Mutating a nanobody against a PemK-like protein

The nanobody covers a patch of strands, loops and helical surface on its target, a PemK-like protein from Bacillota. The patch mixes acidic side chains with histidines, tyrosines and arginine.

Target: MDLEIGQVISARIRFNNFGLKSSSKHPYLIVGIDEELRTVEIAQLDSLQGKEYKAAMRCNKVIFCDEPIETVIDRDSYVQLDNTFRVELYDGLTRYRRQTDKLSEEKLKDVLKSYRSYHEVHHIDENKQVYMDRGEFENLQNT

Starting nanobody: QVQLQESGGGLVQPGGSLRLSCAASGTTFIMYVAGWYRQAPGKERELVASIISPSKLKYAESVEGRFTISRDNVKNTLYLQMNSLKPEDTAMYYCRDSFRNSWGQGTQVTVSS

Modelled complex:
Amino acid sequence: MDLEIGQVISARIRFNNFGLKSSSKHPYLIVGIDEELRTVEIAQLDSLQGKEYKAAMRCNKVIFCDEPIETVIDRDSYVQLDNTFRVELYDGLTRYRRQTDKLSEEKLKDVLKSYRSYHEVHHIDENKQVYMDRGEFENLQNT
Amino acid sequence: QVQLQESGGGLVQPGGSLRLSCAASGTTFIMYVAGWYRQAPGKERELVASIISPSKLKYAESVEGRFTISRDNVKNTLYLQMNSLKPEDTAMYYCRDSFRNSWGQGTQVTVSS
């Protein structure tokens, strides 16, 4: 399996356990991989452009696209630390990678630290504790 | 930091039952993805049961139908009900919060005739 933490996938997903689904593909940062449970944990990425106020929110972690120049994002972005999902780990999941590169090591380390710290003191409502198996995930991409 | 404390292990005869508990402290939230693992002497640690989401549970084949994982969100406690215990279930049982990659210290289960 060639997926790695710090890569970005572009996909449609289910947002909650009421069935709300994305209408278009969106980028997600891989923040966790559990080989034994066969799960991949992803967190939503968004552009900061026109949304600079998002940088001050505790649930968001800013990633600047330069110093060093990043390849997996093309503009200053933020990770939504509170908007995360799990997908079944399967070989075909690599089709949805934006590319094979990862977020730079230092920025990835910083994002993961923020992610863990956020979830030490905040909880995700059960409605948003989403898991998509391979069948559901693939179906979402084809509709 | 999440602190996990297992309890409920002990010595039991084949065919008996035990209920393991894993209390989470140091946080005000529920373990999102949590499970039980076990390790017998000289063997690799293996998954026993996990809650991956509110609607997705996973069990090892060797325990399916005999063990039941559950969670009490009010008490922030994970449970493993173990029925029809066999000598091969003898192991140290560990609670894991997979979301935070935190482990408990373990509780010994010994099934002996």

Numbering is sequential along each chain, with no antibody scheme. Structures and outcomes alike come from computation, not from an assay. Each trial mutates the reference, the best nanobody so far, and is compared with it.

Trial 1 is S53→F in CDR2, where the serine only grazes the target's Q129 and Y131. The binder is predicted to be much looser than the reference. The model cannot place it reliably, leaving no new contacts to read. The turn may be unable to accommodate a ring.

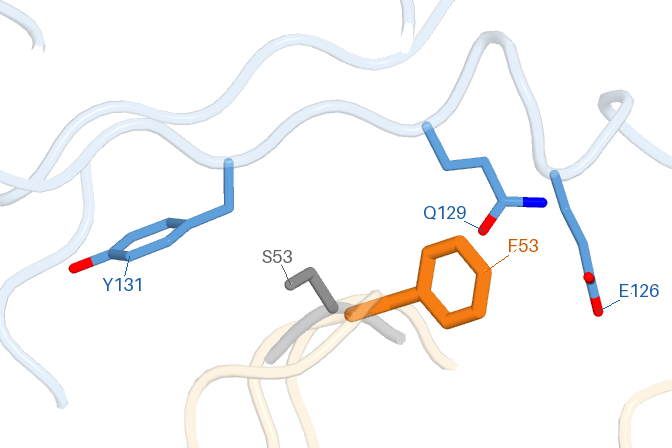
S53→F near target E126, Q129 and Y131, with the old side chain gray, the new one orange and target residues blue. Throughout, dashed lines are the polar contacts of just the one model drawn; the text goes by what most predictions agree on, which may be fewer bonds.

Trial 2 is Y32→F in CDR1. The tyrosine hydrogen-bonds to the target's backbone at H122 and I124 and rests against H123, I124 and Q129. For this variant, the predicted strength of binding shrinks. Phenylalanine lies against target T84 and Q129 and makes neither bond, suggesting that the hydroxyl helps seat the ring among polar neighbors.

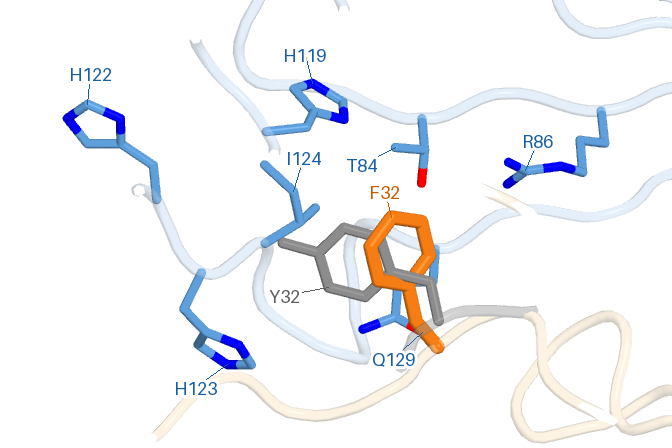
Y32→F with target T84, R86, H122, H123, I124 and Q129.

Trial 3, S53→Y, returns to the serine that brushes target Q129 and Y131. Per the model, binding moves sharply downward. Again no dependable pose emerges, so adding a hydroxyl does not appear to make a ring acceptable here.

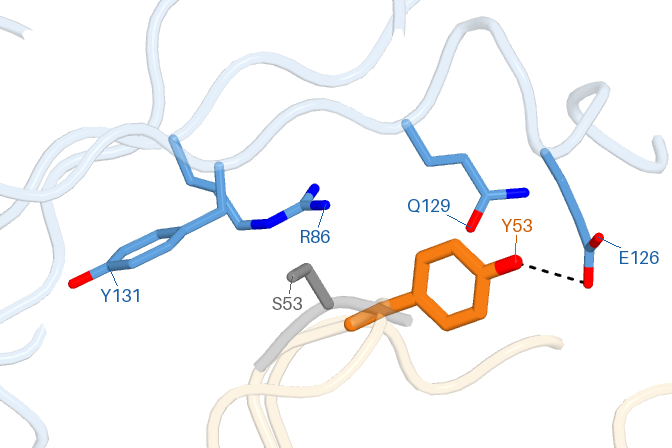
S53→Y with target R86, E126, Q129 and Y131.

Trial 4, S53→G, removes that lightly touching side chain altogether. Predicted binding is greatly reduced, and the pose is again uncertain. Bulk alone cannot explain all three results. Serine may hold CDR2 in shape, though its sparse contacts do not show how.

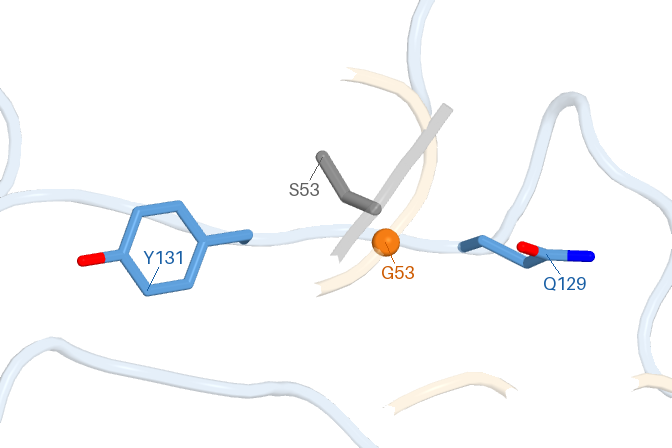
S53→G with target Q129 and Y131.

Trial 5 is F29→N/R100→Q. In CDR1, F29 leans on target E120, while in CDR3, R100 hydrogen-bonds to the backbone of target H119. The model makes this binder looser than the reference. N29 only skims the target's H119, H122 and H123, and Q100 bonds to the backbone of target R116 instead. The binder's Y32 also loses both bonds to the target's backbone. The cost cannot be assigned to either mutation alone.

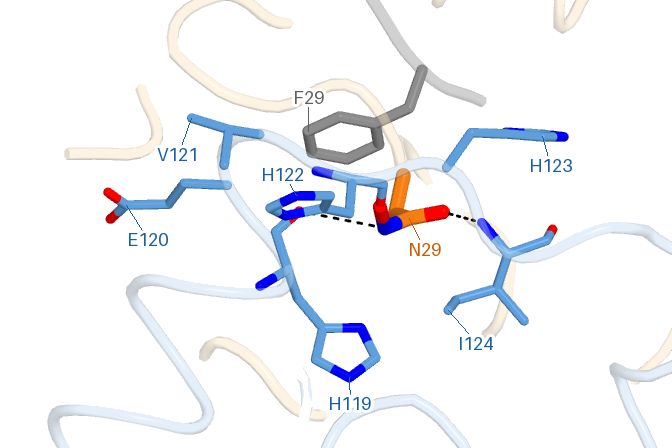
F29→N, from F29→N/R100→Q, with target H119, E120, H122 and H123.

Trial 6 is R96→P, at the base of CDR3, where arginine forms a salt bridge with target D34. The expected strength of binding shrinks drastically, and the model finds no trustworthy placement. Proline removes the charge, but it also restricts the backbone and cannot donate a backbone hydrogen bond, so a distorted CDR3 is plausible.

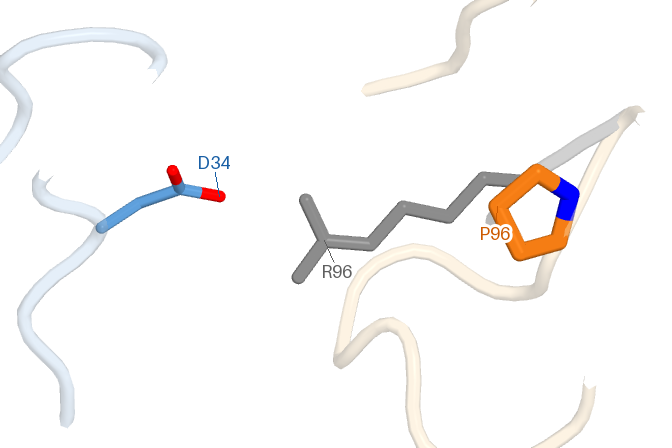
R96→P near target D34, with the variant laid onto the earlier design's pose.

Trial 7 is F99→L in CDR3. The phenylalanine sits against the target's E41, Y115 and H119. In the model, binding moves upward, and this variant becomes the reference. Leucine keeps the helix residues Y115 and H119 and leaves E41, perhaps because a smaller nonpolar group fits without crowding the carboxylate. The binder's Y32 trades its two backbone bonds for a hydrogen bond and packing with target R86, so those original bonds seem replaceable.

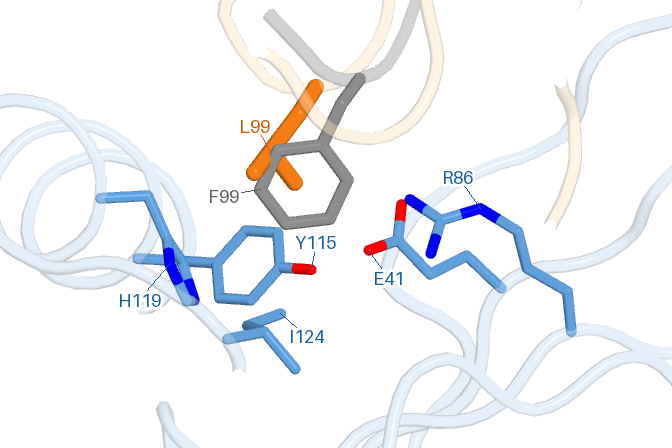
F99→L with target E41, Y115 and H119.

Trial 8 is I30→H/L99→Y. I30 in CDR1 touches target H123, and L99 touches target Y115 and H119. Computed binding to the target is much reduced. H30 bonds to the backbone of target H122, while Y99 contacts target E41, R86, Y115 and H119 and hydrogen-bonds to T84 and H119. These added contacts do not explain the loss. A large ring at 99 may be unwelcome, but the histidine could equally be responsible.

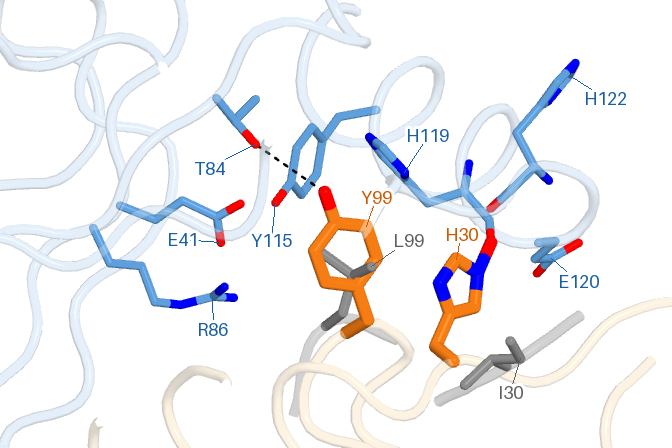
I30→H/L99→Y with target E41, T84, R86, Y115, H119 and H122.

Trial 9 is M31→Y/K56→Y. M31 in CDR1 has no lasting contact with the target, and K56 in CDR2 lies along target Y131. The binder is predicted to be tighter, and both mutations enter the reference. Y31 hydrogen-bonds to target E41 and Y115 and packs against E41 and H119, while Y56 keeps the contact with Y131. The binder's F29 gains a backbone-to-backbone bond with target E120, although the salt bridges from binder R71 and R96 to target E126 and D34 disappear. Y31's new reach is an attractive explanation, but this trial cannot separate the two tyrosines.

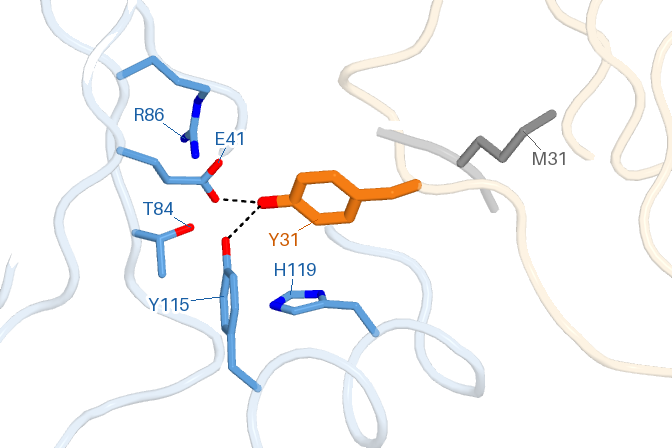
M31→Y, from M31→Y/K56→Y, with target E41, Y115 and H119 and the old binder laid onto the new pose.

Trial 10 is S98→R in CDR3, where serine makes only faint contact with target E41. The modelled strength of binding shrinks. Arginine forms salt bridges with target D34 and E36 and touches L37. However, the binder loses L47's backbone bond to target E36, S50's packing on L37 and Y31's packing on E41. The long side chain probably reaches the acidic patch at the expense of the existing fit.

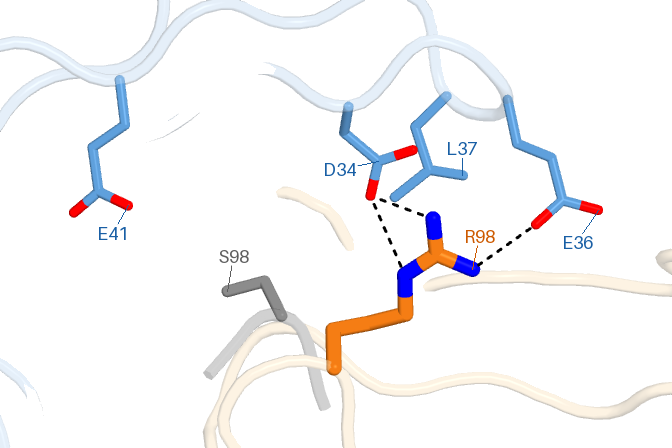
S98→R with target D34, E36, L37 and E41.

Trial 11 is L99→M. Leucine now nestles against the target's Y115, R116 and H119. Per the model, binding moves neither up nor down, and the reference keeps leucine. Methionine retains Y115 and H119. The binder's Y31 loses its hold on target E41, while its R96 regains the bridge to D34. Another nonpolar side chain without a ring apparently serves about as well.

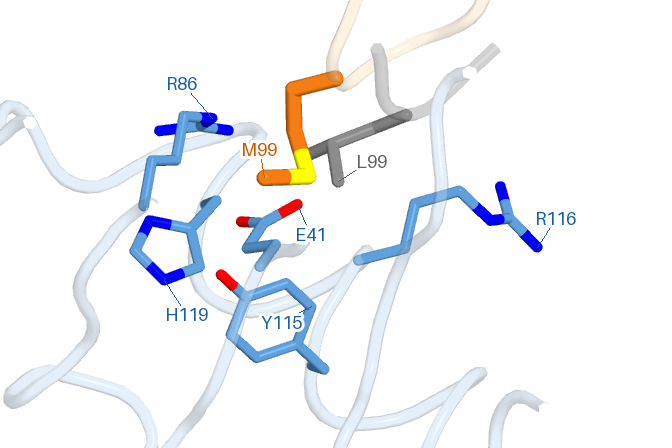
L99→M with target Y115, R116 and H119.

Trial 12, L99→K, replaces the same leucine on target Y115, R116 and H119. Predicted binding is heavily reduced. Lysine forms a salt bridge with target E41 and a hydrogen bond with Y115, but also comes close to the positive R86. The binder's F29 loses its contacts with target E120 and V121. Since the similarly shaped methionine is tolerated, the charge is the likely problem, through repulsion and the cost of shedding water.

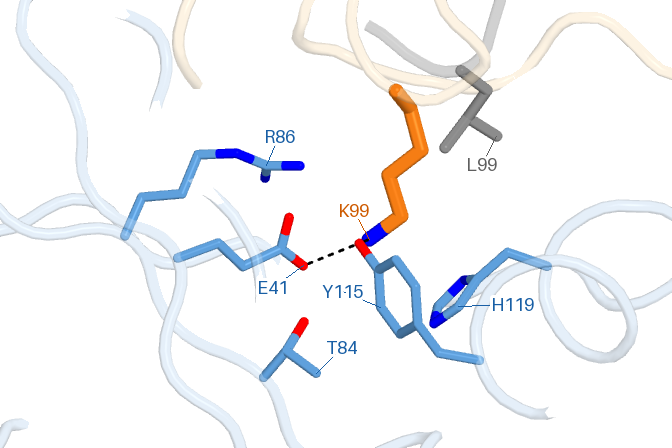
L99→K with target E41, R86, Y115 and H119, the old binder laid onto the new pose.

Trial 13 is F29→N alone. The phenylalanine now spreads over target E120 through H123, and its backbone bonds to that of E120. The model expects a tighter binder, and this becomes the reference. Asparagine keeps that bond and most of the packing, and adds hydrogen bonds to the target's backbone at H119 and H122. A small amide probably suits the exposed backbone where the helix ends. In trial 5 it barely engages, so its benefit may depend on keeping R100 or on the mutations adopted since.

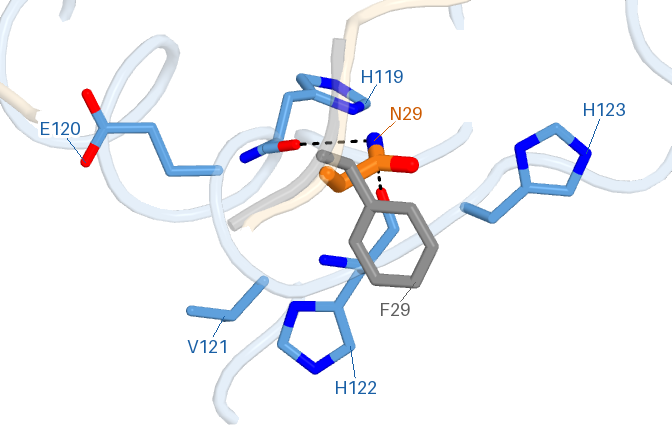
F29→N with target H119, E120, V121, H122 and H123.

Trial 14 is Y31→I. The tyrosine bonds to target E41 and Y115 and rests on E41 and H119. For this variant, the computed strength of binding shrinks steeply. Isoleucine, like the original methionine, finds no stable contact, and the binder's T28 and N29 lose their contacts with target E120. This single mutation supports a real role for Y31, whose length and hydroxyl probably anchor CDR1.

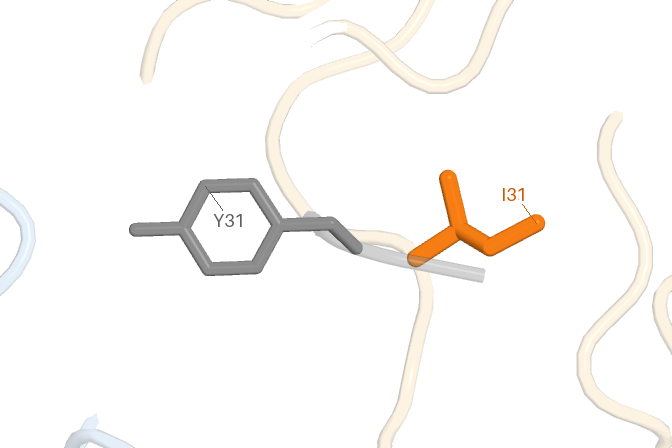
Y31→I with the old binder laid onto the new pose and no target residue close enough to draw.

Trial 15 is T28→R/Y32→L, both in CDR1. T28 touches target E120, and Y32 lies against target I124 and Q129. Per the model, binding moves far downward. The nanobody shifts, with R28 running along target H119 through H123 and L32 touching H119. The binder's N29 leaves target E120, and its Y31 loses the bond to E41. CDR1 seems to slip out of register, though either mutation could be the cause.

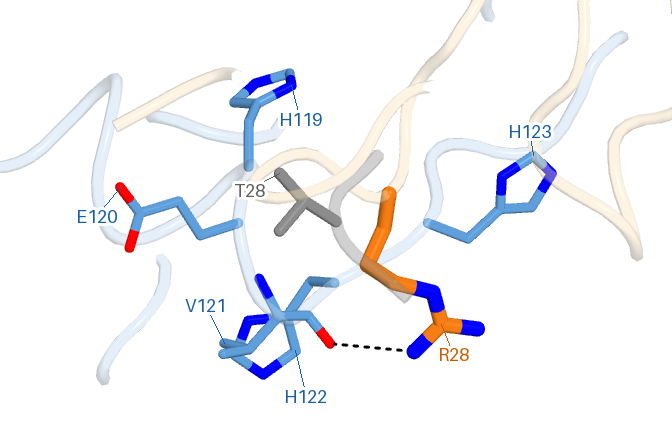
T28→R, from T28→R/Y32→L, with target H119 through H123 and the old binder laid onto the new pose.

The best design overall comes from trial 13 and carries F29→N/M31→Y/K56→Y/F99→L. It is predicted to bind far better than the starting nanobody, with a confidently modelled interface.

Final nanobody: QVQLQESGGGLVQPGGSLRLSCAASGTTNIYYVAGWYRQAPGKERELVASIISPSYLKYAESVEGRFTISRDNVKNTLYLQMNSLKPEDTAMYYCRDSLRNSWGQGTQVTVSS

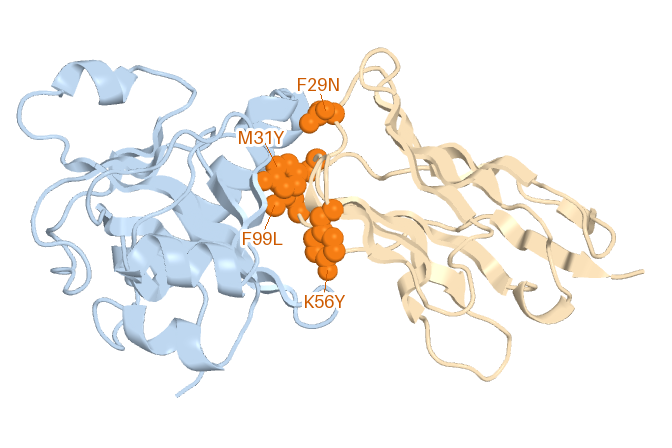
The whole final complex, with the target pale blue, the binder pale orange and side chains that differ from the start as orange spheres.

The predictions favor a binder that grips the target's helix from Y115 to E120 and the loop after it. That means a tyrosine at binder position 31 to reach target E41 and Y115, and a medium-sized nonpolar residue, leucine or methionine, at 99. With these neighbors, asparagine at 29 suits the target's backbone, and tyrosine is worth keeping at 32. In CDR2, the predictions favor serine at 53, while I52, P54 and Y56 cover the target around Q129 and Y131, although Y56's own contribution is untested. The binder's L47 and K58 hold the target's E36 and L37.

The predictions argue against rings or glycine at binder position 53, proline at 96, isoleucine at 31, arginine at 98 and lysine at 99. In these models, a new salt bridge does not pay when it disturbs the surrounding fit or brings a positive charge next to the target's R86.